Substitutions in a nanobody against a phage protein

The surface this nanobody covers on its target, a phage protein, consists of a short helix carrying aromatic and acidic side chains, the loop that follows it, and neighbouring strand and loop segments rich in aspartate and glutamate. All structures and outcomes here are predictions from a structural model and have not been verified by experiment.

Target sequence: MPEQKIVFIQQAPVIRDENGFFQHPDMPDFDEGDGEKCKAWVAEQALEVGMVELEYASDKAVADRYFEAGDPDCSYWEPDRPDGEGWFCLAIHDTDDGPVCWWARRVVTP

Starting nanobody: DVQLQESGGGLVQAGGSLRLSCAASGSTSSIHIRGWWRQAPGKEREFVARILKSGNTRLADSVKGRFTISIDSAENTLALQMNRLKPEDTAVYYCFAVSRGAYWGQGTQVTVSS

This is the structural model for those sequences.
């Protein structure tokens, strides 16, 4: 049987490209339709995830700017951090509803 | 890549209506924003309306209640219905689409006479 080795993802510097997109270097590449694989990986990593969408950003002027500009650049968007402590960014990427940011934190169990 | 082609512009009397169309071709499945900007002579370009792949729409305050934006995904065609046109609506209208890149049409002239 193959041996399994789990390397737990840690916070990394968020270095955004020219359009403001980011993917954590240790996050697996998930294709469209990989929802179950992604859920399994999140569980394996003992992560809680939160998603925030640029469309519903607390700074409405930032959201309006992106959705009206005719430009894929969202580098000026500082995604809202979810409530609580320990959140780090996994990704900032496009979706059918515009840019989203995936936040993660380690699930702490006694 | 995406190519956009506007049509439907022209001359219309104030109070009249026009329907602009923007046909999209190429790699269109990843487009998540489509919309219209306009530019009158000697003025800065101005946002008019946009529609998201979800169907969510937003129009500029100056055209709310008069303009409607829609998309026919089967025909890959974006439409702007313009009612109760005013001379102030005179401009070149450009359609745009956003995916990983941004794409713009060549523009179509709308002239509203008093």
């Amino acid at each position: 049987m193959p041996e399994q080795k789990i390397v737990f993802i840690q916070q990394a510097p968020v270095i955004r490209d020219e359009n403001g997109f980011f993917q954590h270097p240790d996050m697996p590449d998930f294709d469209e339709g990989d929802g179950e694989k992604c859920k399994a990986w999140v569980a394996e990593q003992a992560l809680e995830v939160g998603m925030v969408e640029l469309e519903y950003a607390s700074d409405k002027a930032v959201a309006d700017r992106y959705f009206e500009a005719g430009d894929p650049d969202c580098s000026y968007w500082e995604p809202d951090r979810p409530d609580g402590e320990g959140w780090f960014c996994l990704a900032i990427h496009d979706t059918d509803d515009g840019p989203v940011c995936w936040w993660a934190r380690r699930v702490v169990t006694p | 890549d995406v190519q956009l082609q506007e049509s439907g512009g022209g001359l219309v009397q104030a109070g009249g209506s026009l329907r602009l169309s923007c046909a999209a071709s190429g790699s269109t499945s990843s487009i998540h924003i489509r919309g219209w900007w306009r530019q009158a002579p000697g003025k800065e370009r101005e946002f008019v309306a946009r529609i998201l792949k979800s169907g969510n729409t937003r129009l500029a305050d100056s055209v709310k209640g008069r303009f409607t934006i829609s998309i026919d995904s089967a025909e890959n065609t974006l439409a702007l219905q313009m009612n109760r046109l005013k001379p102030e609506d005179t401009a070149v209208y450009y359609c745009f689409a956003v995916s990983r890149g941004a794409y713009w049409g060549q523009g179509t002239q709308v002239t509203v006479s008093s």

Numbering is sequential along each chain and follows no antibody scheme. The target's helix includes D64 and Y66 to A69, followed by the G70–P72 loop, with E55 and the D94–G98 stretch also at the site. Each mutant is built on and compared with the reference, the best design so far, which is initially the starting nanobody.

The I33W mutant shows reduced predicted binding to the target. In the reference, this CDR1 isoleucine rests against the target's aromatic pair, Y66 and F67. With tryptophan the model finds no reliable binding arrangement, perhaps because the indole is too bulky for a space that suits a compact aliphatic side chain.

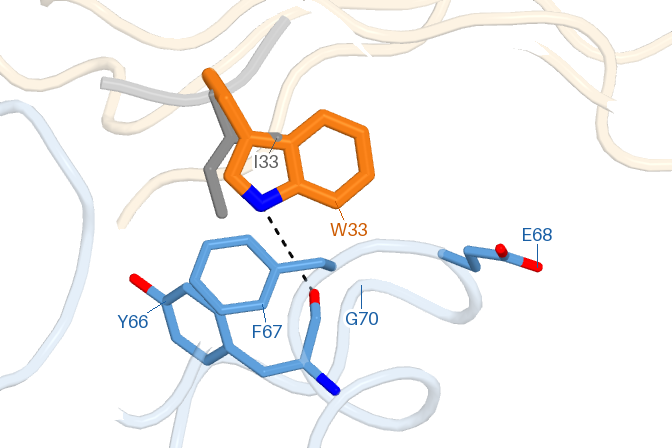
I33W near target Y66, F67, E68 and G70, with the old side chain gray, the new one orange and target residues blue. Dashes in these pictures mark polar contacts in a single prediction; the text counts only contacts that most of the models share.

R58P appears, in the model, to impair binding. The CDR2 arginine forms salt bridges with D64 and E68 on the target's helix, whereas the proline mutant cannot be placed with confidence. Proline removes the charge and restricts the backbone, and either could be responsible.

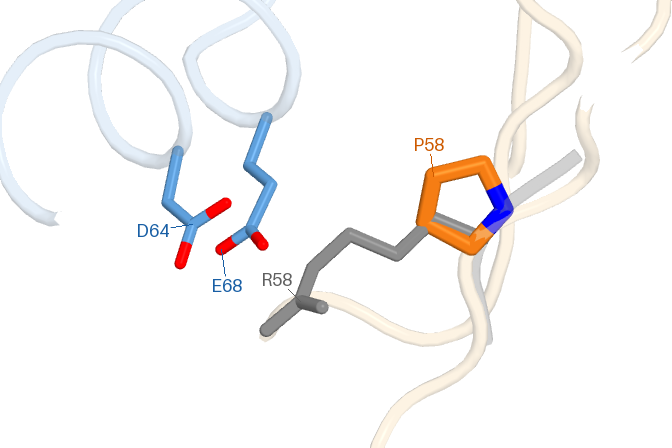
R58P laid onto the reference pose, beside target D64 and E68.

H32K/I33V/G101D is expected to weaken binding. In CDR1, H32 hydrogen-bonds to target Y66 and lies against target D94 and D96, while I33 meets the aromatic pair. G101 in CDR3 only grazes target P72. The mutant has no dependable pose. Valine shortens a hydrophobic contact and aspartate brings negative charge toward an acidic surface, but the effects cannot be separated.

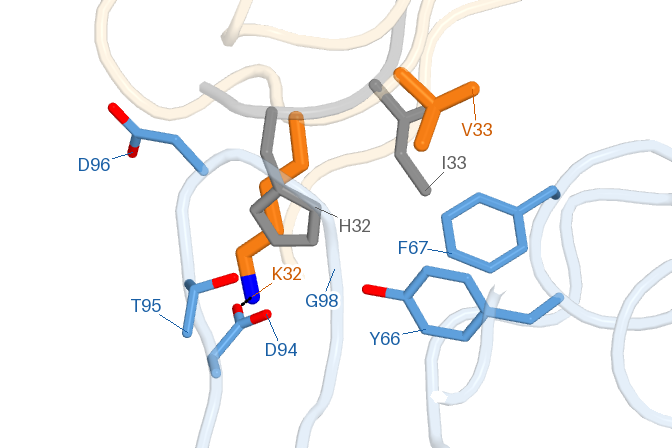
H32K and I33V near target Y66, F67 and D94–D96.

In CDR2, R50H probably makes a worse binder, by the model's estimate. The arginine lies against target F67, and with histidine the binding geometry becomes uncertain. A shorter, mostly neutral side chain may be a poor match for an aromatic ring with acidic neighbours.

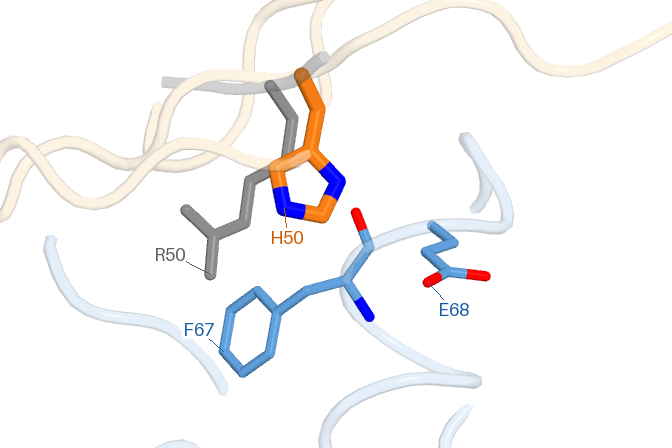
R50H beside target F67 and E68.

The H32K/V98R/A102S mutant shows reduced binding in the model. It replaces the histidine that bonds to target Y66, the CDR3 valine that covers the target's G70–P72 loop, and an alanine that just brushes that loop. No convincing complex emerges. Arginine may be too long for the valine's place, though no single substitution can be blamed.

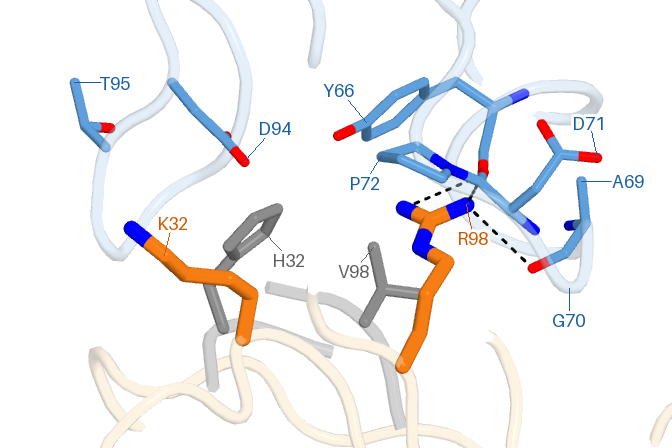
V98R and H32K near target Y66, G70–P72 and D94.

R58K appears to improve predicted binding. Lysine keeps the salt bridges to target D64 and E68 and adds close packing against E68, which binder W37 gives up. Elsewhere, binder H32 reaches target G98, and binder R100 pairs with target D94. The slimmer side chain may fit the acidic pair better while preserving the charge. R58K becomes the reference.

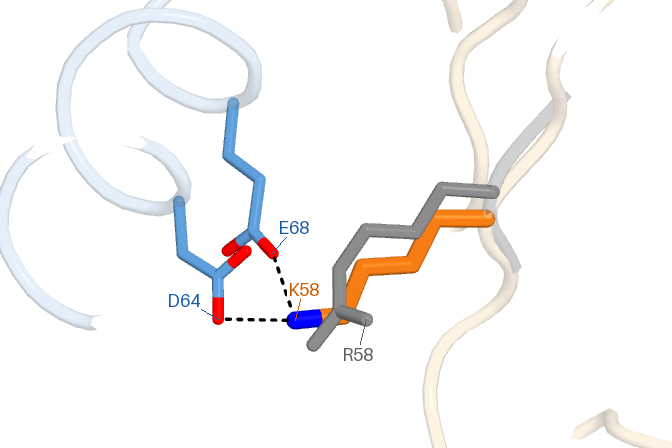
R58K beside target D64 and E68.

H32I is expected to weaken binding. The histidine hydrogen-bonds to target Y66 and now sits against target D96 and G98, while the isoleucine mutant has no well-defined pose. Isoleucine has no side-chain hydrogen-bonding group and probably suits these polar surroundings poorly.

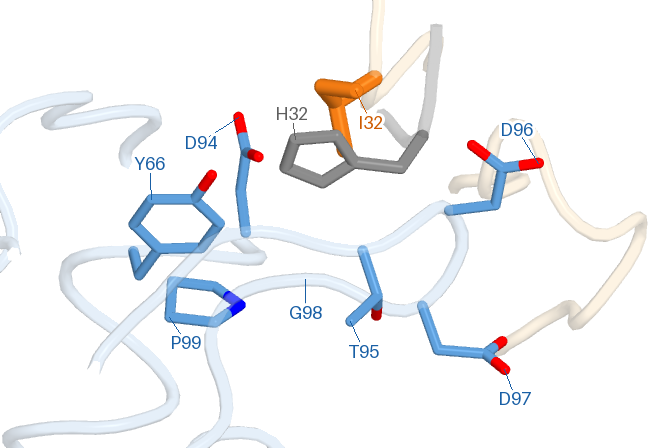
H32I near target Y66 and D94–P99.

Within CDR2, L52F is predicted to make a worse binder. Leucine touches target E55 and F67 in the reference, and the model cannot settle on a placement with phenylalanine. Both are hydrophobic, so the larger, more rigid ring is the likely difficulty.

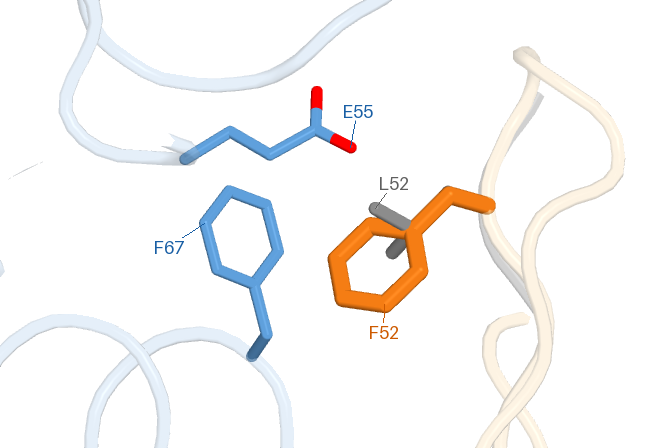
L52F laid onto the reference pose, beside target E55 and F67.

The H32K mutant shows improved predicted binding. Lysine retains the hydrogen bond to target Y66 and trades packing against target D96 and G98 for a salt bridge with target D94. In CDR2, R50 leaves target F67 to pair with E55, L52 shifts from target E55 to D97, and K53 loses its salt bridge to target D96. Binder W37 regains its packing against E68.

A flexible hydrogen-bond donor with a positive charge seems well suited to a site between a tyrosine and an aspartate. The earlier mutants containing H32K may have suffered from their other substitutions, although they also lacked R58K. The reference is now H32K/R58K.

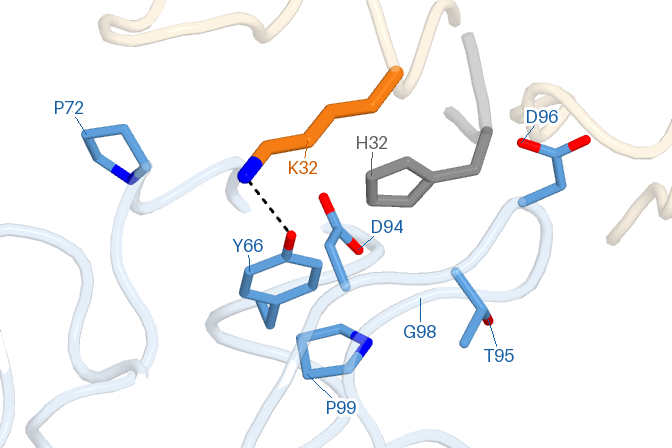
H32K near target Y66, D94 and D96.

K58Q appears to impair binding severely in the model. The reference lysine bridges to target D64 and E68, and with glutamine no credible pose is found. Glutamine is polar and fairly long but neutral, which suggests that the positive charge shared by arginine and lysine is what this position needs.

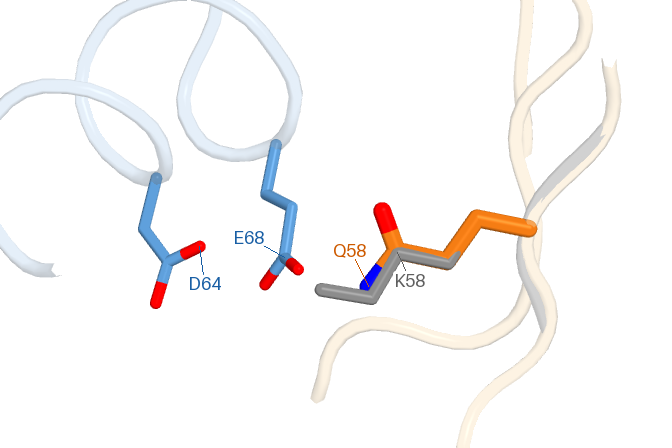
K58Q laid onto the reference pose, beside target D64 and E68.

F96L/G101I/A102M is expected to weaken binding greatly. These CDR3 residues make only glancing contacts in this reference: F96 with target F67 and E68, G101 with target P72, and A102 with target G70. The mutant's placement is unreliable. Such light contacts do not explain the loss, though a change in CDR3 shape might.

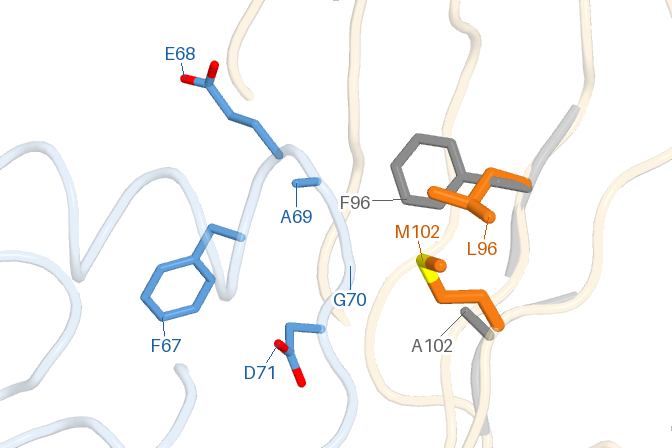
A102M and F96L laid onto the reference pose, near target F67–D71.

In CDR3, V98L is probably a far worse binder, according to the model. Valine sits against target G70 and P72, whereas leucine leaves G70 and touches target Y66, D71 and P72. Binder K32 loses its hydrogen bond to Y66. The longer side chain may intrude on the tyrosine and disturb that neighbouring interaction.

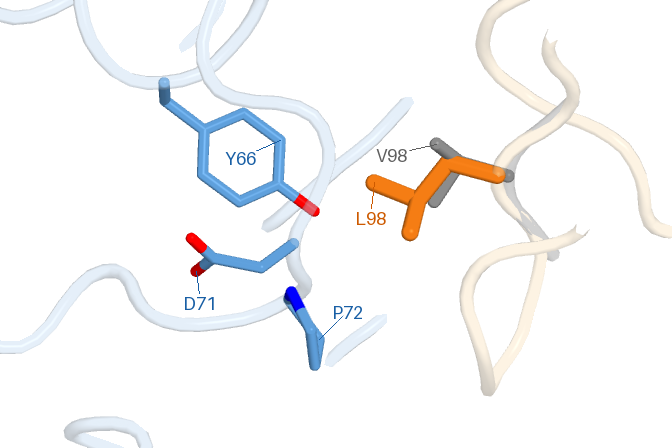
V98L near target Y66, D71 and P72, with the old binder laid onto the new pose.

The I33L/V98L/S99V mutant shows sharply reduced predicted binding. In the reference, I33 meets target Y66 and F67, V98 meets target G70 and P72, and S99 in CDR3 skims P72. The mutant yields no trustworthy complex. V98L is unfavorable alone and could account for this, so little can be concluded about the other substitutions.

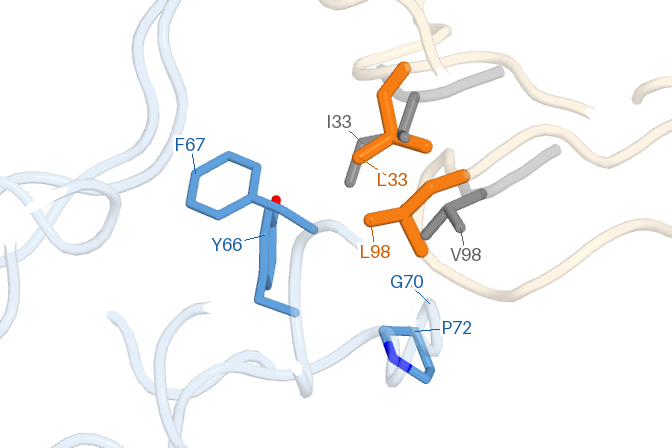
V98L and I33L near target Y66, F67, G70 and P72.

S54K/R100K/G101S appears to improve modelled binding. In CDR2, S54 lies against target D96, with a backbone hydrogen bond to it and a further hydrogen bond to target D97. Lysine exchanges these for a salt bridge with target E55. In CDR3, K100 and S101 stay peripheral, both grazing target P72 as before, with K100 also brushing target N19 and D94.

Binder R50 returns from target E55 to F67, K53 recovers its salt bridge with target D96, and K32 settles against that same aspartate. Binder L52 loses target D97, and N56 loses its hydrogen bond to E55. The pairing of charges may be better overall, but no mutant isolates any one substitution. All three join H32K/R58K in the reference.

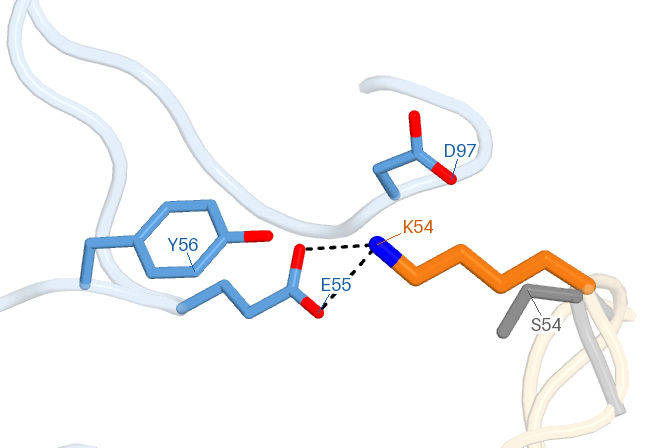
S54K near target E55, Y56 and D97, with the old binder laid onto the new pose.

K54S/F96S/V98I is expected to weaken binding greatly. Serine at binder position 54 gives up target E55 and restores the contacts with target D96 and D97, while binder N56 bonds to E55 again. In CDR3, F96 rests on target G70, but its serine replacement makes no lasting contact. Isoleucine at binder position 98 keeps G70 and P72 and loses D71. Framework W104 also loses its hydrogen bond to the G70 backbone. A looser hold on this loop is a plausible cause, though the substitutions share the result.

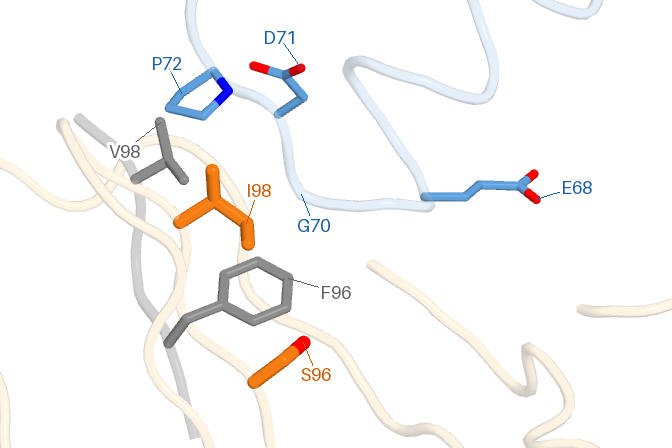
V98I and F96S near target E68 and G70–P72.

Back in CDR2, R50M is predicted to make a far worse binder. Methionine touches target F67 as arginine does, and binder K32 and W37 gain packing against target D94 and A69 respectively. However, binder W104 loses both its packing and its hydrogen bond at target G70. Removing the arginine may shift the binder enough to loosen that part of the interface.

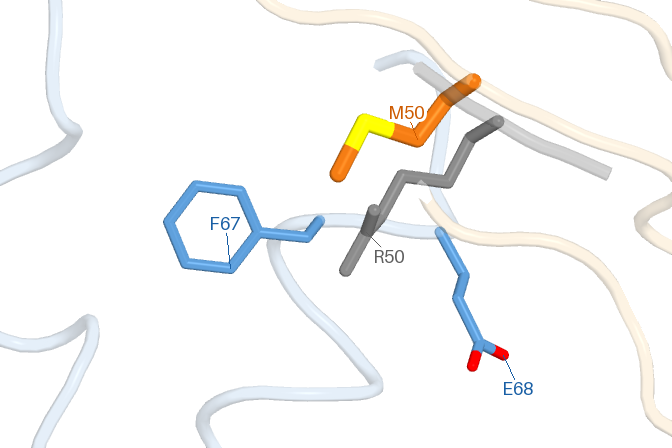
R50M beside target F67 and E68.

The R50I mutant shows reduced predicted binding. Isoleucine also preserves the contact with target F67, and binder V98 loses target D71, a small change that hardly explains the outcome. Since histidine, methionine and isoleucine all fall short, arginine probably contributes more than packing, perhaps through its charge near an acidic surface.

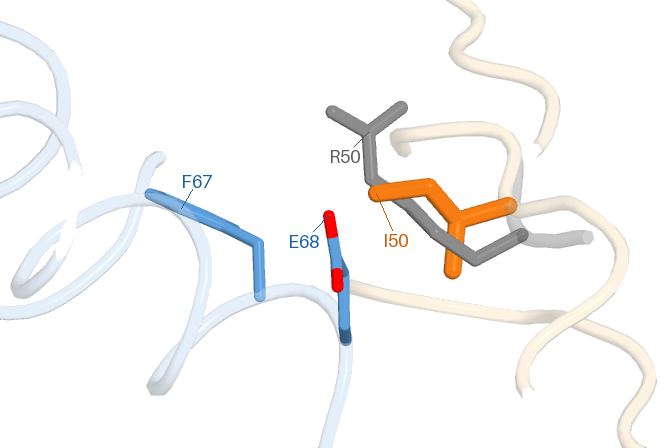
R50I beside target F67 and E68.

V98K appears, in the model, to impair binding severely. Valine covers target G70, D71 and P72, while the lysine mutant lacks a reliable pose. Although D71 offers an opposite charge, the site seems to need a small side chain, consistent with every larger replacement tried here, alone or in combination.

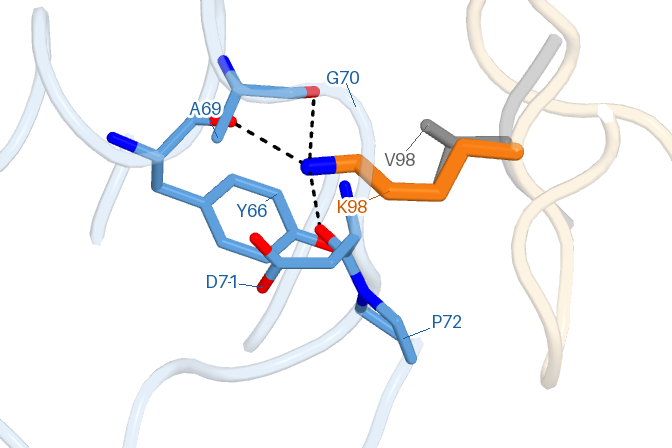
V98K near target Y66 and A69–P72.

F96L is expected to weaken binding greatly. Leucine still touches target G70, but binder W104 loses its hydrogen bond to that glycine and binder V98 loses target D71. New contacts from binder K54 to target D97 and binder N56 to target E55 do not compensate. The phenyl ring may help hold its neighbours against the loop, which would also fit the earlier mutants that replace it.

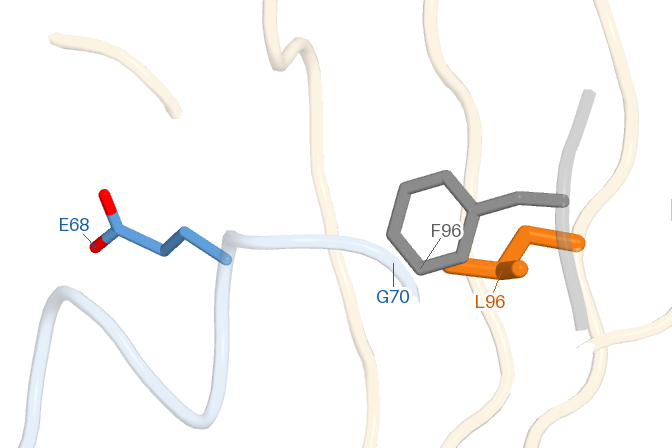
F96L beside target E68 and G70.

The best design overall is H32K/S54K/R58K/R100K/G101S. Its predicted binding is far better than that of the starting nanobody, with moderate confidence in the modelled interface.

Final nanobody: DVQLQESGGGLVQAGGSLRLSCAASGSTSSIKIRGWWRQAPGKEREFVARILKKGNTKLADSVKGRFTISIDSAENTLALQMNRLKPEDTAVYYCFAVSKSAYWGQGTQVTVSS

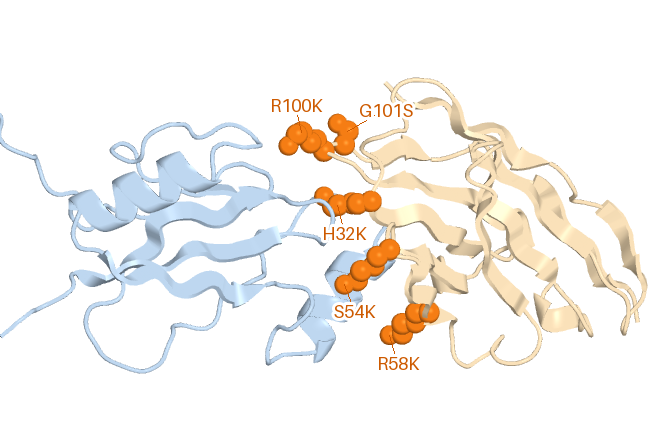
The final complex, with the target pale blue, the binder pale orange and the side chains that differ from the start as orange spheres.

Against this target, the predictions favor positive side chains placed opposite particular acids. Binder K58 pairs with target D64 and E68, and K32 pairs with target D94 while bonding to Y66. Binder K53 meets target D96 and K54 meets target E55, although the benefit of K54 is seen only together with K100 and S101.

Between these charges, the predictions favor keeping the original fit. Binder I33, R50 and L52 surround target F67, with I33 also touching Y66, and framework W37 and F47 hold target E68 through a backbone hydrogen bond and packing respectively. The target's G70–P72 loop is best served by an aromatic F96, a small V98 and the hydrogen bond from W104 to the G70 backbone. The changes to avoid in the binder are neutral replacements at 50 or 58, an aliphatic side chain at 32, larger side chains at 33, 52 or 98, and loss of the ring at 96.